Fitting an antibody to a cold-shock protein

A phenylalanine on a strand of the target, a cold-shock protein from Bacteroidota, sat at the heart of this binding site, with all three heavy-chain loops of an antibody Fv gathered against it. All structures and shifts in binding described here came from computation, not experiment.

Target sequence: MIREGVVVFFNKLRGFGSICSNHEIFAFVARDVKGAIYTFNEVTFLVKETLSGKRAYEIKLLIRNLFAERK

Starting antibody: VH: EVQLVESGGGVVQPGGSLRLSCVASGFTVRYYVINWVRQAPGKGLEWVAFVYIKYNAEYYAESVRGRFTISRDDSKNTVFLQMDSLRPEDTAIYYCAKIEVYIRGGSQSIYLAHWGQGTLVTVSS VL: QSALTQPASVSGSPGQSITISCTGTSSDVGGYNPVSWYRQHPGEAPKAIIFDNSRRLSGISNRFSGSKFGNTASLTISGLQAEDEADYYCAAHAAFKGTLFGGGTKVTVL

Structure prediction before any mutation:
Amino acid sequence: MIREGVVVFFNKLRGFGSICSNHEIFAFVARDVKGAIYTFNEVTFLVKETLSGKRAYEIKLLIRNLFAERK
Amino acid sequence: EVQLVESGGGVVQPGGSLRLSCVASGFTVRYYVINWVRQAPGKGLEWVAFVYIKYNAEYYAESVRGRFTISRDDSKNTVFLQMDSLRPEDTAIYYCAKIEVYIRGGSQSIYLAHWGQGTLVTVSS
Amino acid sequence: QSALTQPASVSGSPGQSITISCTGTSSDVGGYNPVSWYRQHPGEAPKAIIFDNSRRLSGISNRFSGSKFGNTASLTISGLQAEDEADYYCAAHAAFKGTLFGGGTKVTVL
């Protein structure tokens, strides 16, 4: 199931970060990001369970905000 | 026109409490990251907290974690900062500020685009 | 939590150019985080002037330019005018900590 959330931090140098969706935190690694994302970007993502907790993958920028704010 | 107006500042004793309000107009506060930033008299800017209401995301600076809490009233387009266990070092002008996100191609940036005029909090005995 | 390092003050005569430095670490300024700059006139709230290291906000004079090399960002004001007298802050969004501001630079026009 595709989820929507916000990137709350992203350490690009070390290749990891977190997404928040409805008070829940999802860790991610940079290789699971499709394209470019940044802190406070809205994203879509999938969730998988791991031994260390919930992990986000297939992370993509949520497109609907791209052009409305910058023309 | 985008506007943010802070209120609720005042003089309190150490250990006291205050609730600040940030009323927004010209945009719906639920859909944007709102920051609290403070500035002690004669000092620089210090980030305090942010909230993204749409995603129930709240984060606080270590200096205020456990003492300050964000709440909101969507019907009034308002974010609140509840400040408890206040200390003299919390004395500052408190601003709320709206994040703007810029995305073009593979390039992106964020910045504090709109600021209120601030509300003064003085904590002294 | 450490502030980014800025000079406490910089001064120049009208028409000259000045540069304000903003030095951090590889975890903030030098890490892939874009730097933004804010101007604060006395008694006023801060106002964004530069974002994404070098992009000017709408309405900001082309006398303002920004750059970044390694762990240091720079704001240059050319053609210095009396209205440029203000405090200037850099900021980066560091991992784990929201926005990390510089200590601020007071610009004086002589």

Numbering runs sequentially along each chain rather than by an antibody scheme. Antibody residues are labelled heavy or light, and all others belong to the target.

At the start, heavy Val33, heavy Phe50, heavy Ile99 and heavy Ile110 surrounded that phenylalanine, Phe40. The heavy chain's second loop covered Val6, Asn22, His23 and Glu42, while the light chain lay against Phe9, Phe16 and the loop between them.

Trial 1, heavy K54W + heavy Q108M, gave a predicted loss. The swaps removed the lysine that formed a salt bridge with Glu42 and the glutamine that rested on Tyr38. The variant could not be placed reliably, so its new contacts were unknown.

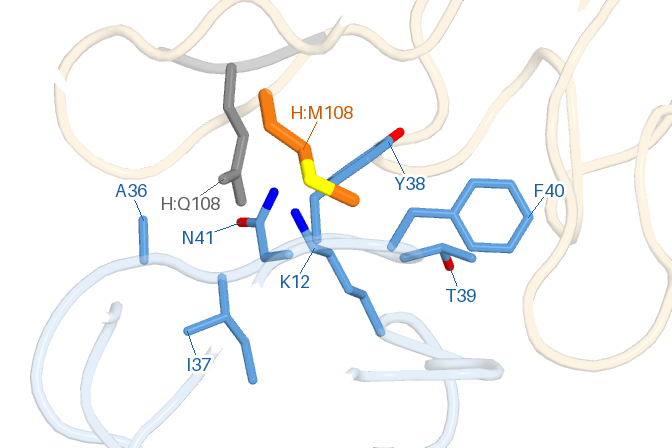
Heavy Q108M laid onto the earlier pose near Tyr38, Thr39 and Phe40, with the old side chain gray, the new one orange and the target blue. Only one of the repeated predictions is pictured each time, with dashes for its possible hydrogen bonds; the description keeps to bonds found in a majority of the models.

In trial 2, light G30E + light F96E brought a large predicted gain and became the best design so far. Light position 30 made no lasting contact before or after. Light Glu96 still touched Phe9 but gave up Phe16, and light Tyr32 left Lys12. These contacts did not explain the gain, and neither swap could be credited alone.

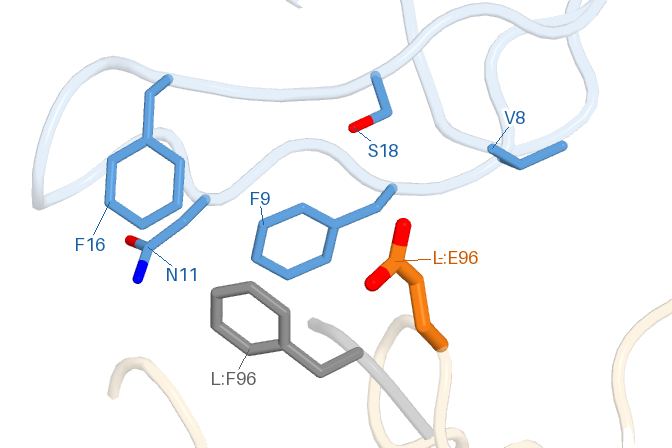
Light F96E beside Phe9, Asn11 and Phe16.

Trial 3 combined heavy S107M + heavy Q108M and was expected to reduce affinity sharply. Heavy position 107 only grazed Tyr38 either way. Heavy Met108 stayed against Tyr38 and Thr39, but lacked the amide with which glutamine now hydrogen-bonded to the Thr39 backbone, a possible part of the cost.

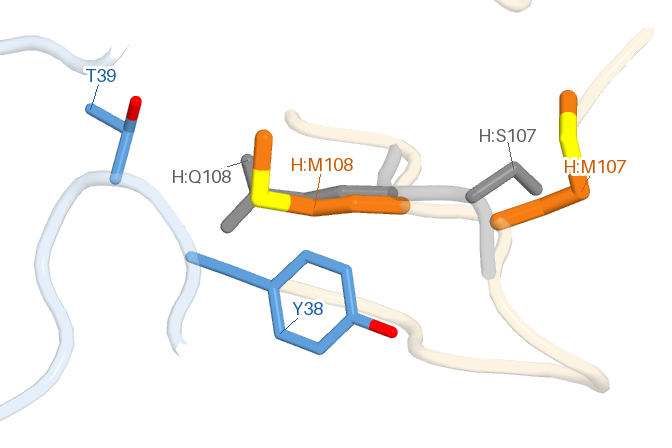
Heavy S107M + heavy Q108M next to Tyr38 and Thr39.

With heavy V33K + heavy F50W, trial 4 produced a predicted loss. Both positions still met Phe40, the tryptophan also reached Val8, and the antibody shifted. A charge and a bulkier ring may have fitted poorly in this nonpolar cluster.

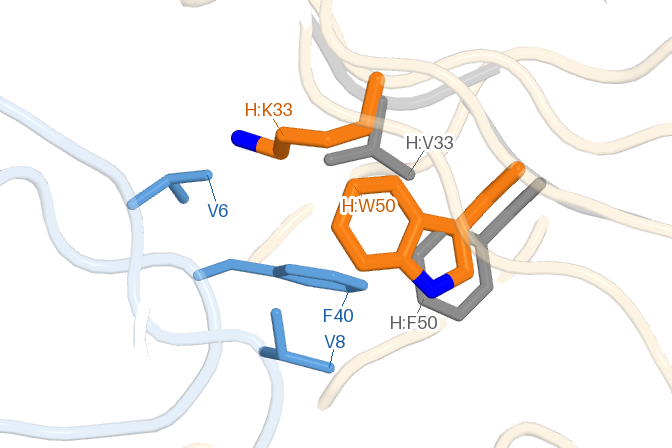
Heavy V33K + heavy F50W with Val6, Val8 and Phe40.

Trial 5, heavy K54H + heavy Q108M, led to a large predicted loss, with no dependable model of the complex. In the best design so far, heavy Lys54 paired with both Glu42 and Glu69. Shorter, mostly neutral histidine would probably struggle to keep those salt bridges, and the glutamine's hydrogen-bonding amide was gone too.

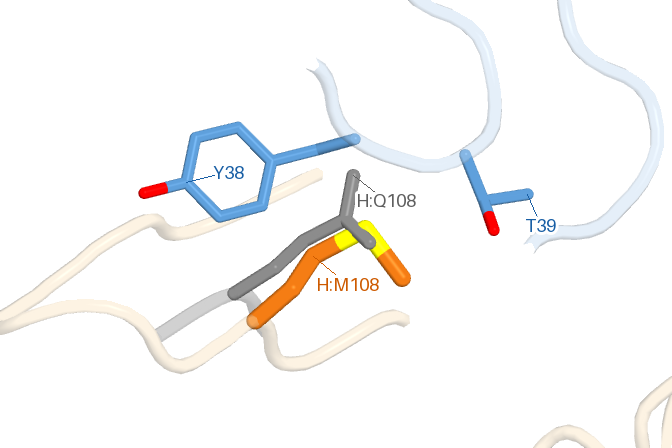
Heavy Q108M alongside Tyr38 and Thr39.

Heavy Y31S + heavy Y55D, in trial 6, was expected to reduce affinity greatly, and its pose was uncertain. Heavy Tyr31 had only brushed Glu69, but heavy Tyr55 had lain across Glu4, Gly5 and Val6 and hydrogen-bonded to Glu42. An aspartate there would cover less surface and would likely be repelled by the glutamates.

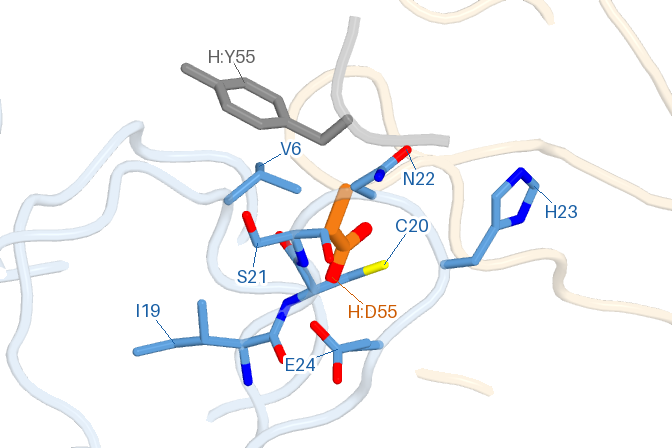
Heavy Y55D laid onto the earlier pose, near Val6, Cys20, Asn22 and His23.

Trial 7 paired heavy Q108I + light H93Y, for a large predicted loss. Heavy Ile108 kept its packing but lost the bond to the Thr39 backbone. Light Tyr93 retained the histidine's contact with Phe40, adding Thr39 and a hydrogen bond to the Val8 backbone. Extra contacts were evidently no guarantee of a better fit.

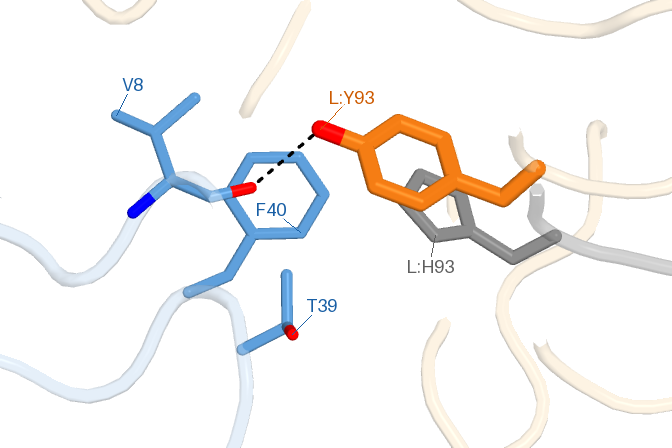
Light H93Y among Val8, Thr39 and Phe40.

For trial 8, heavy N56T + light E96Y, the result was a predicted loss. Heavy Thr56 kept His23 but lost the asparagine's hydrogen bond and packing with Asn22. Light Tyr96 did not maintain the glutamate's contact with Phe9. Either change could have been responsible.

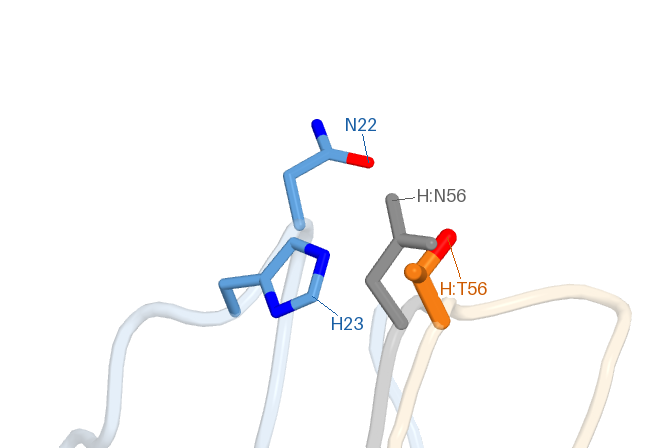
Heavy N56T beside Asn22 and His23.

Trial 9, heavy Y52F + heavy V101K, was expected to enhance affinity, and both swaps were carried forward. Heavy Lys101 formed a salt bridge with Glu42 where valine had made no stable contact, a plausible benefit on this acidic surface. Heavy Phe52, lacking the hydroxyl, touched Glu42 as well as Val6. The antibody also shifted, and heavy Gln108 traded Tyr38 and Thr39 for Asn41 and Leu61, so its earlier hydrogen bond appeared dispensable.

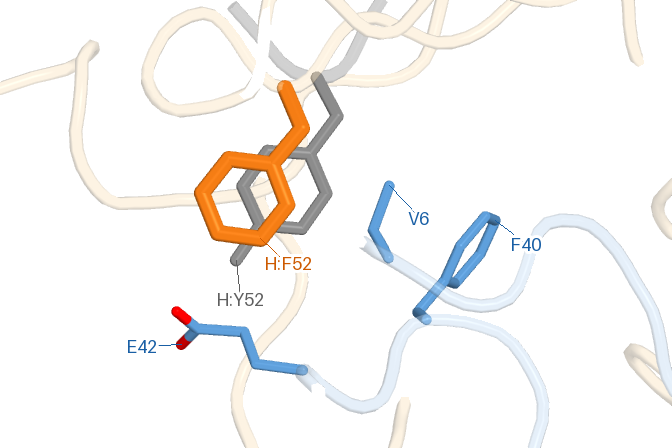
Heavy Y52F with Val6, Phe40 and Glu42.

Heavy Y32V + light S27N left predicted affinity about the same in trial 10, and neither swap was kept. Heavy position 32 lost its faint touch on Glu69 and Arg70, while light Asn27 settled on Leu13, which serine had only skimmed. The salt bridge from heavy Lys54 to Glu69 also disappeared.

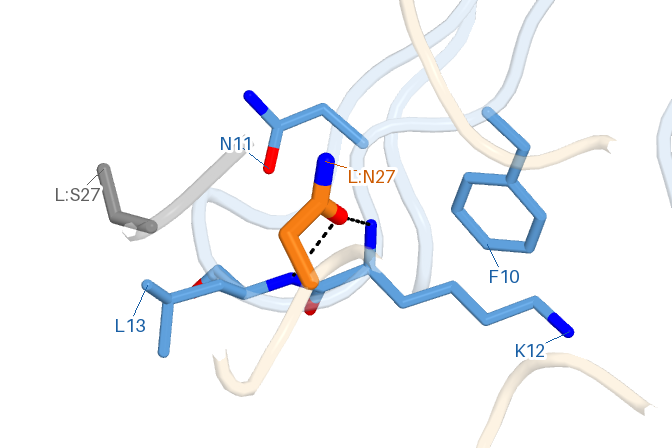
Light S27N near Asn11, Lys12 and Leu13, with the old binder laid onto the new pose.

Trial 11, heavy I99F + light E96L, came out as a predicted loss. Heavy Phe99 met Phe40 as isoleucine had, but light Leu96 lost the glutamate's contacts, which now included both Phe9 and Phe16. A greasier side chain did not necessarily pack better, even beside aromatic rings.

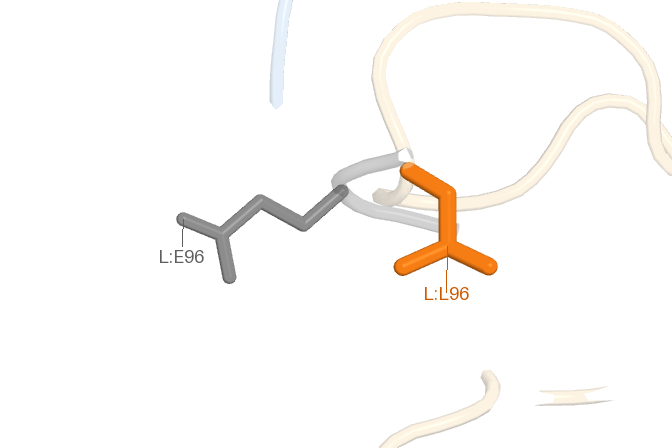
Light E96L, with the old binder laid onto the new pose and no target residue near enough to draw.

In trial 12, heavy N35F + heavy N56D made little difference to predicted binding and was set aside. Heavy Phe35 pressed on Phe40, which asparagine had scarcely reached. Heavy Asp56 stayed against Asn22 and His23 but lost its hydrogen bonds to them. The two effects may have cancelled.

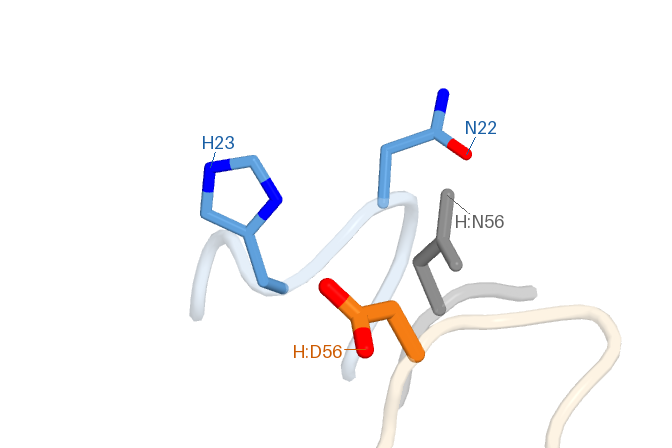
Heavy N56D next to Asn22 and His23.

Trial 13 introduced heavy Q108R + heavy I110R, a predicted gain that became the best design so far. Heavy position 108 moved from Asn41 and Leu61 to lie against Tyr38 and hydrogen-bond to it, while heavy Arg110 kept the isoleucine's contact with Phe40. Arginine's long stem and flat, charged tip can suit aromatic neighbours. Heavy Lys101 also gained a salt bridge with Glu69, so some benefit may have been indirect.

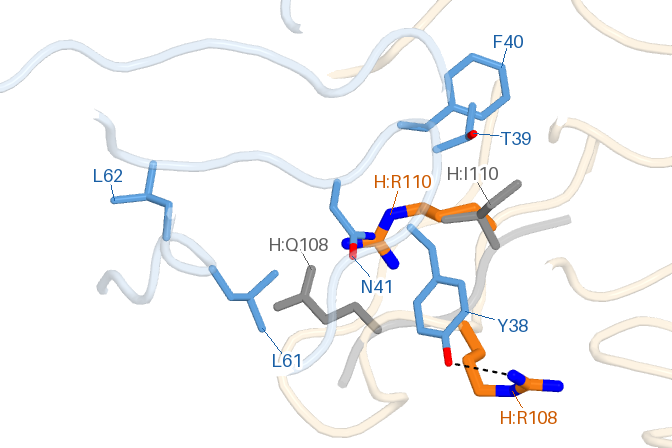
Heavy Q108R + heavy I110R around Tyr38, Phe40, Asn41 and Leu61.

Heavy A57I + heavy I99T, trial 14, was expected to reduce affinity substantially. Heavy Ala57 had fitted against Cys20, whereas isoleucine merely grazed Val6 and Val8. Heavy Thr99 lost the contact with Phe40, and the antibody moved. Too much bulk at one position and too little nonpolar surface at the other were both plausible causes.

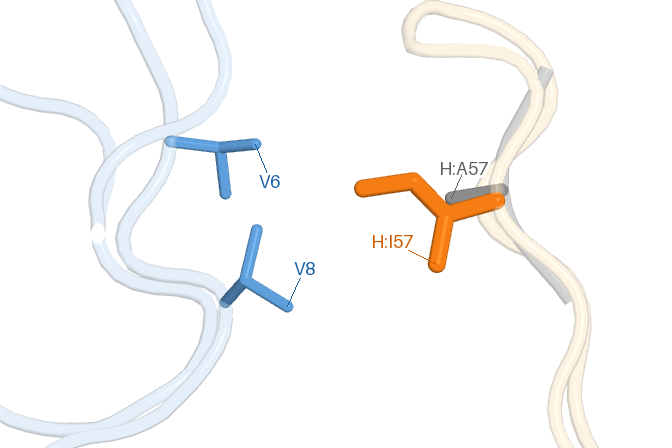
Heavy A57I near Val6 and Val8, with the old binder laid onto the new pose.

Trial 15, heavy S107N + heavy R110Q, gave no clear predicted change and was not retained. Heavy Asn107 kept the serine's contacts and added hydrogen bonds to Asn41 and the Ala36 backbone, while heavy Gln110 remained on Phe40. The new bonds may simply have replaced bonds to water.

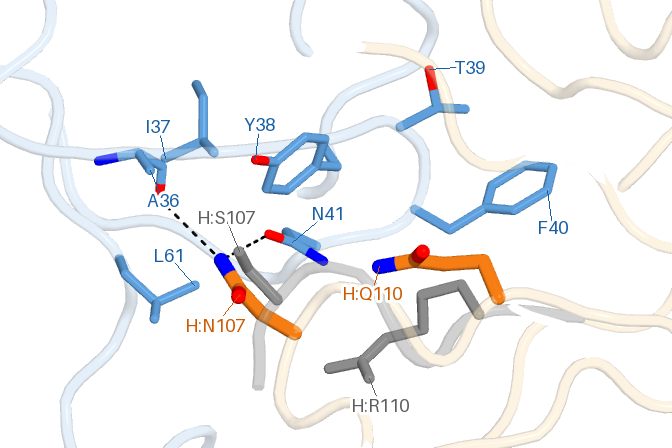
Heavy S107N + heavy R110Q with Ala36, Tyr38, Phe40 and Asn41.

In trial 16, heavy F52E + heavy S107R caused a large predicted loss and left no trustworthy pose. The first swap replaced a ring lying on Val6 and Glu42 with a negative charge that Glu42 would probably repel. The second put a long side chain where serine had fitted against Tyr38 and Leu61.

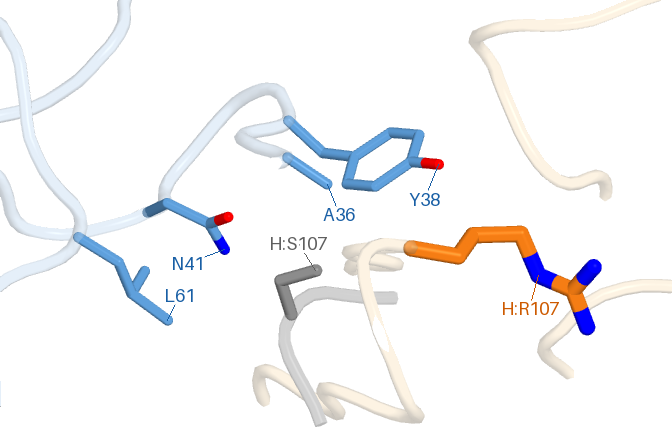
Heavy S107R laid onto the earlier pose, near Tyr38, Asn41 and Leu61.

Trial 17, heavy Y32N + heavy Y55R, left expected affinity roughly level and was not adopted. Heavy Asn32 bonded to the Lys71 backbone, where tyrosine had only brushed Glu69 and Arg70. Heavy Arg55 preserved much of its predecessor's packing and formed salt bridges with Glu4 and Glu42. However, heavy Lys54 lost Glu69 and heavy Lys101 lost Glu42, suggesting that the positive charges competed for partners.

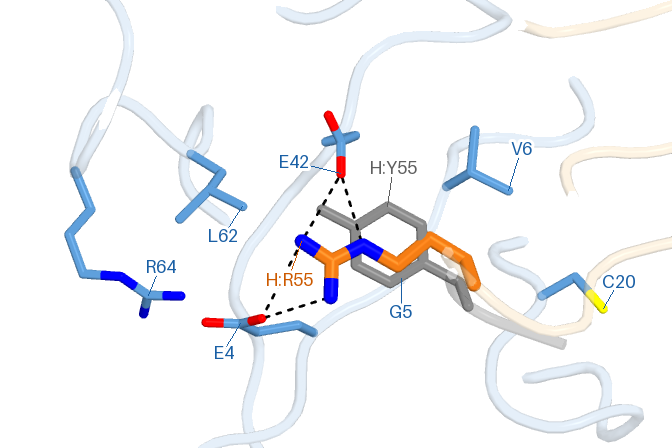
Heavy Y55R among Glu4, Val6, Glu42 and Arg64.

The best design overall came from trial 13 and showed a large predicted gain over the start. It carried light G30E + light F96E + heavy Y52F + heavy V101K + heavy Q108R + heavy I110R.

Final antibody: VH: EVQLVESGGGVVQPGGSLRLSCVASGFTVRYYVINWVRQAPGKGLEWVAFVFIKYNAEYYAESVRGRFTISRDDSKNTVFLQMDSLRPEDTAIYYCAKIEKYIRGGSRSRYLAHWGQGTLVTVSS VL: QSALTQPASVSGSPGQSITISCTGTSSDVEGYNPVSWYRQHPGEAPKAIIFDNSRRLSGISNRFSGSKFGNTASLTISGLQAEDEADYYCAAHAAEKGTLFGGGTKVTVL

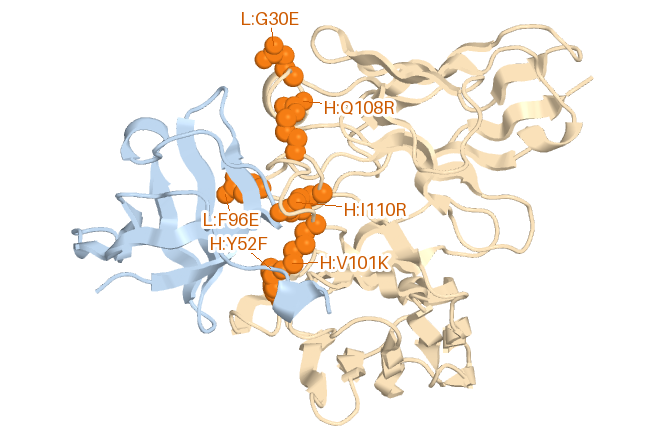
The whole final complex, with the target pale blue, the antibody pale orange and side chains that differ from the start as orange spheres.

Because the swaps came in pairs, preferences at single positions remained inferences. Around Phe40, the predictions favored nonpolar side chains at heavy 33, 50 and 99, with valine, phenylalanine and isoleucine retained, while heavy 110 accepted arginine or glutamine. At Glu42 and Glu69, they favored lysines at heavy 54 and 101, supported by phenylalanine at heavy 52 and tyrosine or arginine at heavy 55. Elsewhere they leaned toward arginine at heavy 108 against Tyr38, small alanine at heavy 57 against Cys20, and glutamate at light 96 beside Phe9, introduced along with glutamate at light 30.

The predictions argued against acidic residues at heavy 52 or 55, removing the charge at heavy 54, methionine or isoleucine at heavy 108, and aromatic or greasy side chains at light 96. Overall, they favored a snug nonpolar cradle for Phe40, with positive charges placed where they could reach the target's glutamates.